# Editing a minibinder against a response regulatory domain

The target was a response regulatory domain-containing protein from the Bacteroidota/Chlorobiota group, possibly one domain of it: MPTAPHILIVDDEPNIVMSLEFLMRKSGYQVSIARNGTEALEAIDHTAFDVVLLDIMMPDVDGYQVCRHLRQRPDRAATRVVMLSAKSKEADVQKGYDAGADLYLPKPFSTRQLMEKVRELLPLASSS

The starting design was an 86-residue minibinder: SEAEARRAQFMKDLALLIKIYKGSKKNFDRQHKEFIKLARKVAASGGSPEDLEKLLNLGAKVEAALAEPNLALELIVDLTADYAAQ

In silico complex, binder last:
Amino acid sequence: MPTAPHILIVDDEPNIVMSLEFLMRKSGYQVSIARNGTEALEAIDHTAFDVVLLDIMMPDVDGYQVCRHLRQRPDRAATRVVMLSAKSKEADVQKGYDAGADLYLPKPFSTRQLMEKVRELLPLASSS
Amino acid sequence: SEAEARRAQFMKDLALLIKIYKGSKKNFDRQHKEFIKLARKVAASGGSPEDLEKLLNLGAKVEAALAEPNLALELIVDLTADYAAQ
């Protein structure tokens, strides 16, 4: 039996983190939280997550740097990255994909949009 | 019983989401008030380049903060609908 997908949430805005954590746990996923880029790097070093929800604008280590760190690790090749950002210019989006993101989801997003994208990135789950 | 457990979990989840919503709303309201205060100053005096830059920065902050209450509210509505359907 496969274990529940393990999601890492990386965002320094506490209200967003709490909302995303609730949504992911209610959806049956295991959740870990990093409140900044440094914590994200540590978490990635210790755990192979299925999906990382990654805010870009963080003051210590930004989301592009976190994503590049992931992509430099062959043992994290299966980890999928969704970048979450208010930055929606074409250059910003391209920069996310160049860093190795699988998806770029602009803020604001609905819970429906986020869940649809997360499900698309996870290994096929049986219907319930 | 299972029904008692579901009710207890619903009440706990709802209380948490209400707390998140209130914090999100407070953050948005604070930044919106700050934005409007500066916008009124600019309207009254035409604004220096520095004031205009501040207004743009505050506008971006308010826009980012706007999403927080809506996300929490969406979760409250979804949680409630799921519970009511049982």

The site combined helical target residues, including I16, M18, F22 and T111, with neighbouring loops. Binder helix 1 lay against target M18 and F22, while helix 2 crossed target I16, S19, L23, P108 and T111.

All structures and outcomes described here were predicted by a model, and none was measured. Each candidate was built from and compared with the baseline, the best design up to that point. Residues belong to the binder unless marked as the target's.

## The target's helical face and its borders

The first candidate combined L16→F and I20→V in helix 1, where L16 grazed target F22 and I20 rested on target M18. Predicted affinity increased, and both edits entered the baseline. F16 lay against target M18 and F22, while V20 kept its predecessor's contact. The aromatic ring probably covered this hydrophobic patch more fully, although neither edit was tested alone.

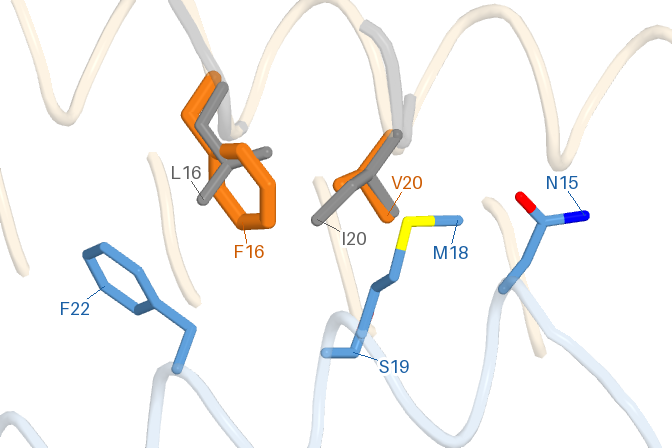
L16→F and I20→V beside target N15, M18, S19 and F22, with old side chains gray, new ones orange and target residues blue. In every panel, a dashed line is a polar contact in that particular model; a bond that most other predictions lack is treated as absent in the text.

Next came V20→T, S24→K and L75→M. V20 touched target M18, S24 met target N15, and L75 nestled among target S19, F22, L23 and T111. Predicted affinity decreased sharply, so the baseline stood. No reliable binding arrangement emerged, leaving it unclear whether added polarity or a poorer fit was responsible.

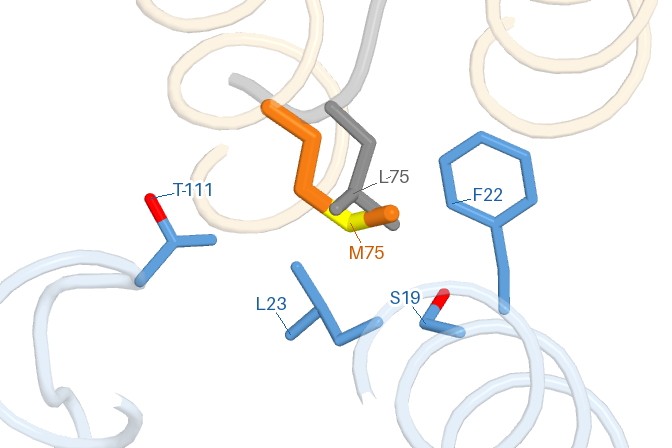
L75→M with target S19, F22, L23 and T111.

S24→I, E68→R and L75→Y revisited two of those positions and altered E68, which lay on target I16 near the like charge of target E13. A large decrease in predicted affinity ruled this candidate out. It could not be placed with confidence either. Both candidates had replaced L75, hinting that leucine suited its niche, but neither isolated that edit.

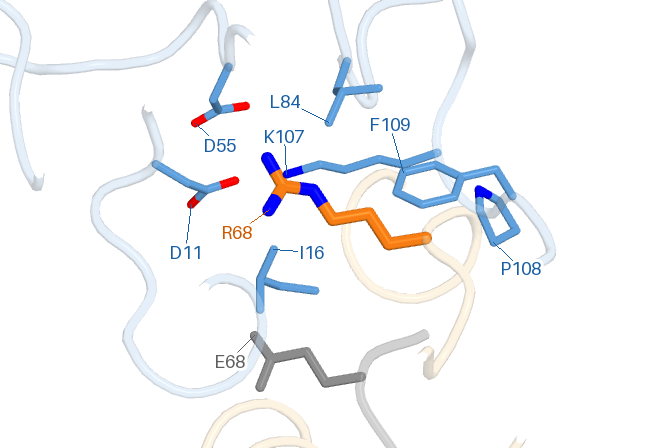
E68→R, overlaid on the earlier design's pose, near target I16, K107, P108 and F109.

Another candidate paired S24→Y, beside target N15, with E74→Q. E74 lay against target S110 and T111, hydrogen bonding to the threonine's backbone and side chain. Predicted affinity decreased steeply, and neither edit was kept. Y24 hydrogen bonded to target S19 and the backbone of target N15, while Q74 held target T111 only through its backbone. The looser hold may have outweighed the gains, or tyrosine may have been too bulky.

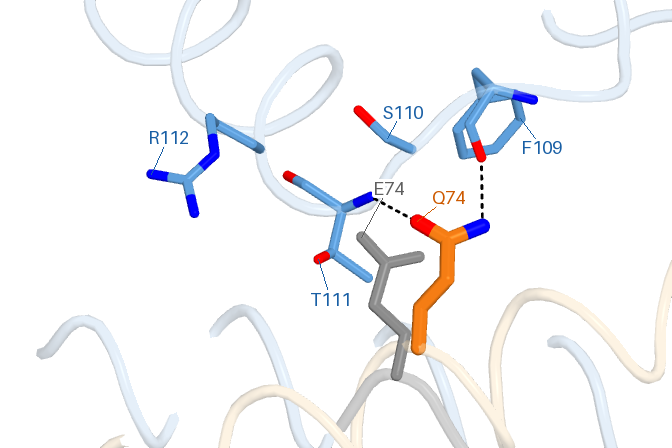
E74→Q with target F109, S110, T111 and R112.

In helix 1, L17→F changed a residue resting on target F22, and N27→G changed one that skimmed target E13 and N15. The pair was dropped after a large decrease in predicted affinity. The modelled complex was too uncertain to interpret, though in general phenylalanine can crowd a leucine's space and glycine can destabilize a helix.

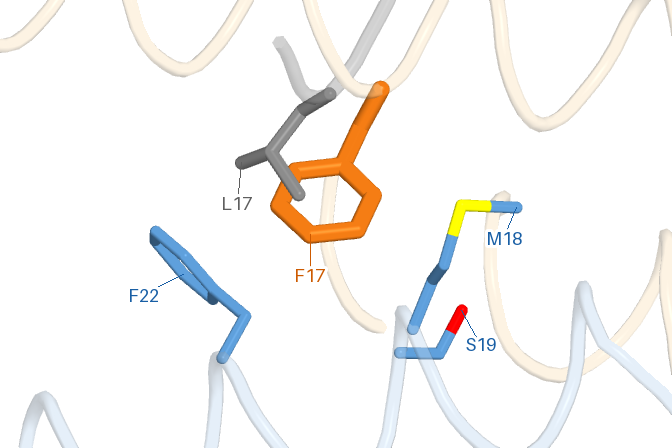
L17→F beside target M18, S19 and F22.

G23→N and L79→V followed. The G23 backbone hydrogen bonded to target N15, and L79 only brushed target F22 and K26. Predicted affinity was essentially unchanged, and the baseline stayed. N23 preserved the backbone bond, which needs no particular side chain, and V79 settled against both target neighbours. Elsewhere, a new hydrogen bond from E68 to target N15 may have offset a lost salt bridge between D13 and target K26.

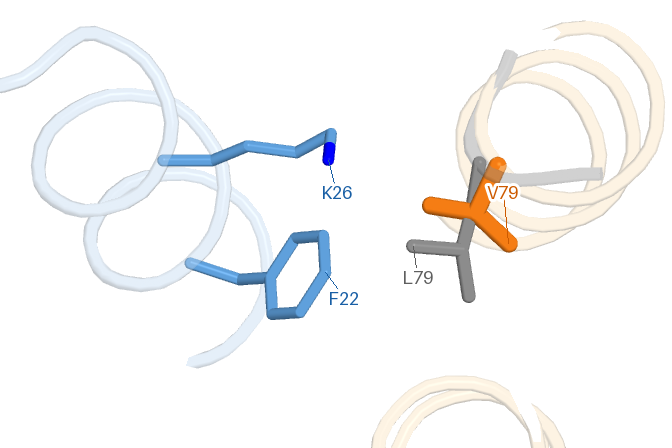
L79→V with target F22 and K26.

## The charged loops and the edge near target T111

The single edit E68→D shortened the acid that sat on target I16 close to target E13. This increased predicted affinity, and D68 was carried forward. It still touched target I16, but traded the nearby like charge for a salt bridge with target K107. K61 also engaged target D12 and M57, while D13 lost its bridge to target K26. The shorter side chain apparently put the same charge in a more favorable place.

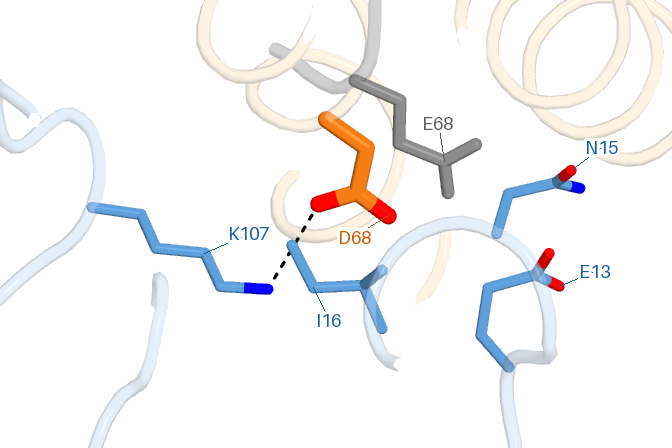
E68→D among target E13, N15, I16 and K107.

K61→D, D68→E and L71→Y were then tried together. K61 and D68 formed salt bridges with target D12 and K107, respectively, and L71 touched target S19 and F109. Predicted affinity decreased greatly, leaving the baseline in place. D61 had no lasting partner, E68 again approached target E13, and Y71 met target I16, F109 and T111. Losing the charge pairs plausibly cost more than tyrosine could supply.

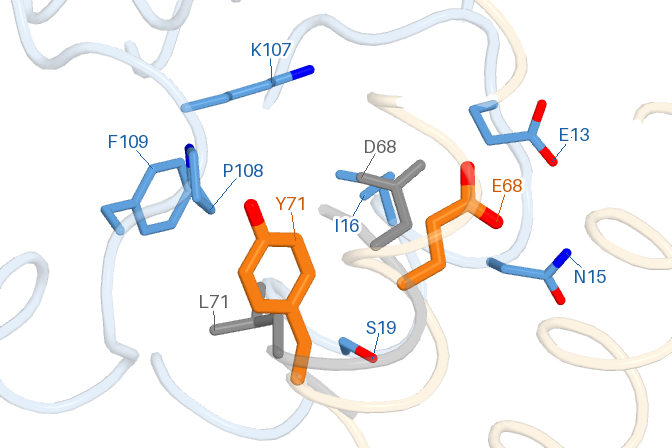
L71→Y and D68→E near target E13, I16, S19, K107 and F109.

D78→L replaced a helix 2 aspartate that hydrogen bonded to target T111. The decrease in predicted affinity was large, and aspartate stayed. L78 leaned on target R112, the binder shifted, and the links from N27 to target E13 and from K61 to target D12 disappeared. A hydrophobic residue here seemed to disturb polar contacts across the interface.

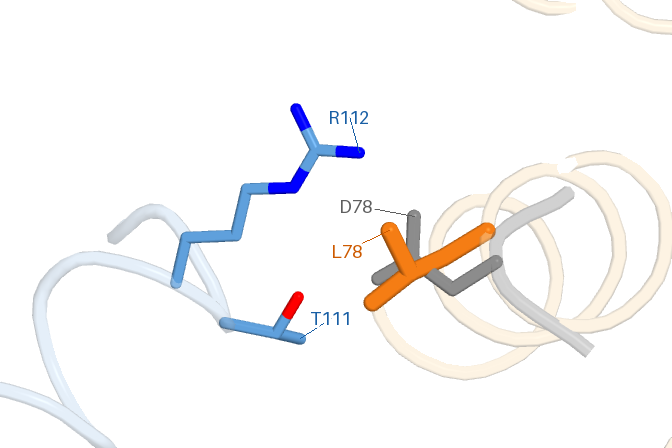
D78→L beside target T111 and R112.

The next candidate carried E63→K, D78→E and L79→Q. D78 had its bond to target T111, whereas E63 had only marginal contact with target A86, as did L79 with target F22 and K26. Predicted affinity again decreased sharply, and the edits were discarded. In a shifted pose, K63 sat near the positive target K107, while E78 and Q79 found no stable partners. Repulsion and lost helix 1 contacts may both have contributed.

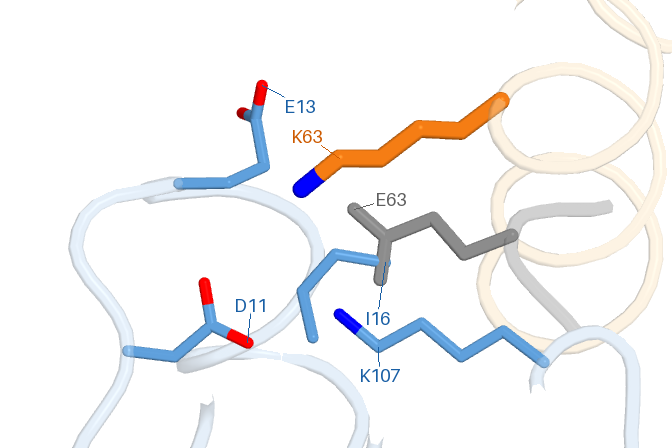
E63→K, with the old binder overlaid on the new pose, near target D11, E13, I16 and K107.

D78→N exchanged the acid bonded to target T111 for an amide of similar size. Predicted affinity held about level, so D78 remained. Asparagine kept the hydrogen bond, suggesting that size and polarity mattered more here than charge. The bridge from D68 to target K107 vanished without evident cost, so it may not have been the main benefit of E68→D.

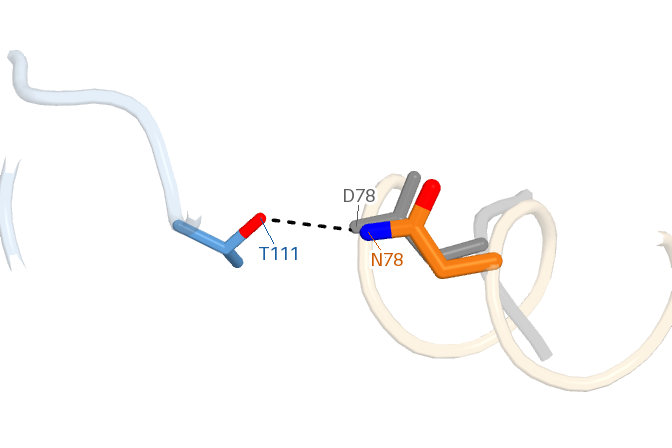
D78→N next to target T111.

N27→R and A60→L altered an asparagine hydrogen bonded to target E13 and an alanine resting on target M57. Together they decreased predicted affinity substantially and were set aside. R27 formed a salt bridge with target E13 and L60 still met target M57, but K61 lost its bonds to target D12 and the target M57 backbone. The larger leucine may have displaced its neighbour.

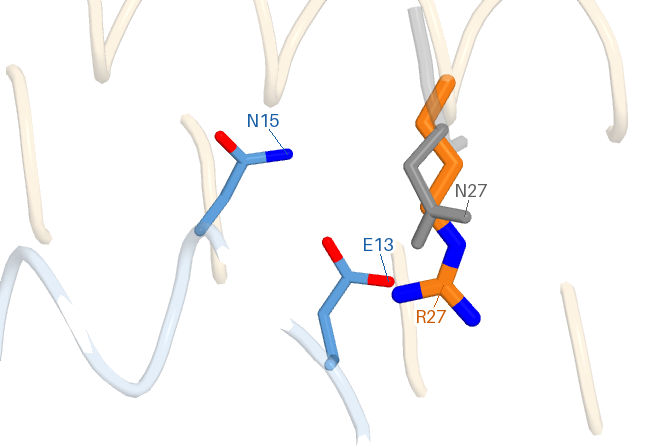
N27→R with target E13 and N15.

## Across both binder helices

A further candidate joined L17→F, N27→Q and A67→N. L17 touched target F22, N27 bonded to target E13, and A67 sat against target K107 and P108. Predicted affinity decreased heavily, and the baseline was retained. There was no trustworthy pose to explain why. Both candidates containing L17→F had also replaced N27, so those effects could not be separated.

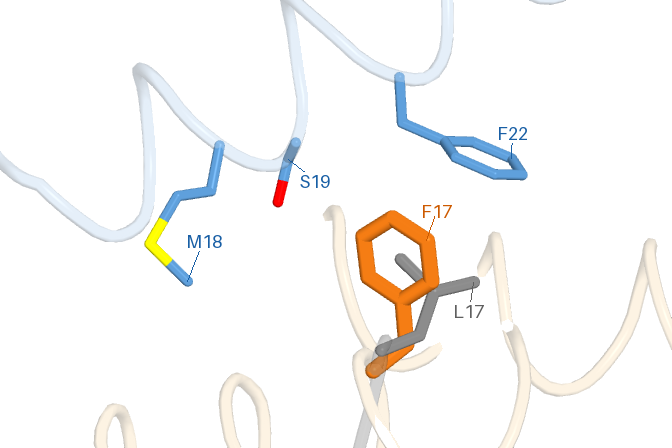
L17→F near target M18, S19 and F22.

A72→G removed a helix 2 methyl group that scarcely reached target S19. Predicted affinity decreased, and alanine was kept. G72 made no consistent contact, L71 left target F109, and K61 lost its bond to the target M57 backbone. Glycine probably loosened the helix that positioned them.

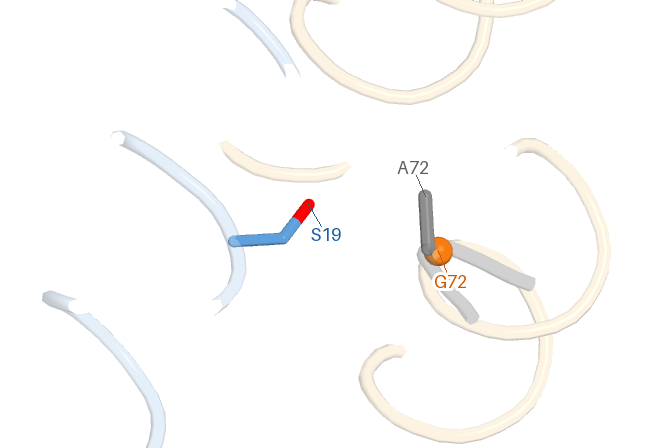
A72→G beside target S19.

## Helix 2 and the loops around target A86 and K107

E63→R and A64→S changed neighbours that lightly touched target A86, with A64 also grazing target K107. An increase in predicted affinity made this the new baseline. R63 hydrogen bonded to the backbone of target A86, and S64 to target K107, although K61 lost its bond to the target M57 backbone. Turning glancing contacts into hydrogen bonds likely helped, but the credit belonged to the pair.

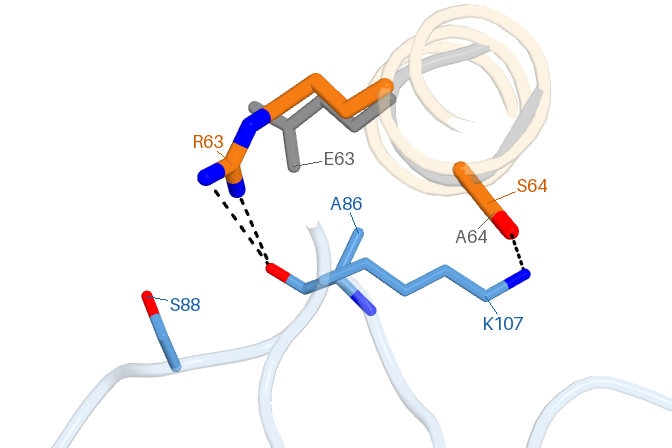
E63→R and A64→S with target A86, S88 and K107.

Then came L56→E, A67→S and L71→I. L56 had no regular partner, A67 met target K107 and P108, and L71 lay on target S19 and F109. Predicted affinity increased, and all three were adopted. E56 formed a salt bridge with target K89, S67 stayed on target P108, and I71 fitted against target I16, F109 and T111. N57 also reached target M57. The new charge pair and repacking may together have outweighed the loss of the bond from D78 to target T111.

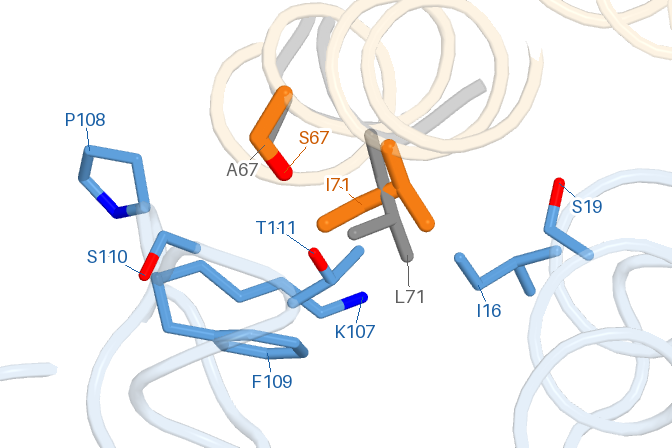
L71→I and A67→S near target I16, S19, K107, P108, F109 and T111.

A60→I enlarged the residue on target M57, while E74→A trimmed the glutamate bonded to target T111. Predicted affinity barely moved, and the baseline stood. I60 spread across target M57, A86 and K87, whereas A74 hardly reached target T111. A packing gain may have balanced the lost hydrogen bonds, which would mean that position 60 could accept bulk of a suitable shape.

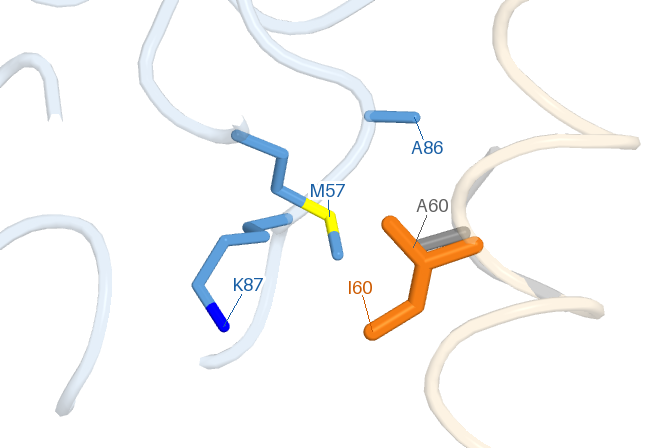
A60→I with target M57, A86 and K87.

## The interface as a whole

The best design carried L16→F, I20→V, L56→E, E63→R, A64→S, A67→S, E68→D and L71→I. Its predicted affinity was far above that of the starting design, and its interface was modelled with confidence.

Its sequence was: SEAEARRAQFMKDLAFLIKVYKGSKKNFDRQHKEFIKLARKVAASGGSPEDLEKLENLGAKVRSALSDPNIALELIVDLTADYAAQ

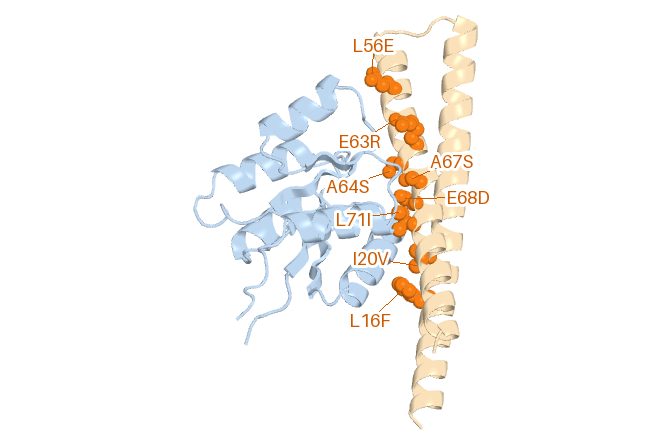
The final complex, with the target pale blue, the binder pale orange and side chains that differ from the start as orange spheres.

The predictions favored a hydrophobic centre: aromatic F16 with aliphatic L17 and V20 over target M18 and F22, and I71 and L75 against the surface spanning target I16, L23, F109 and T111.

Around it, they favored complementary charges, with an acid at position 56 for target K89, lysine at 61 for target D12, and the short aspartate at 68 between target E13 and K107. Hydrogen bonds completed the rim, from N27 to target E13, R63 to the target A86 backbone, S64 to target K107 and E74 to target T111. Many of these preferences rested on grouped edits.

Single edits argued most directly against glutamate at 68, glycine at 72 and leucine at 78, where a short polar residue fared better. Grouped edits also suggested caution about enlarging L17 or S24 and about replacing N27, K61 or L75.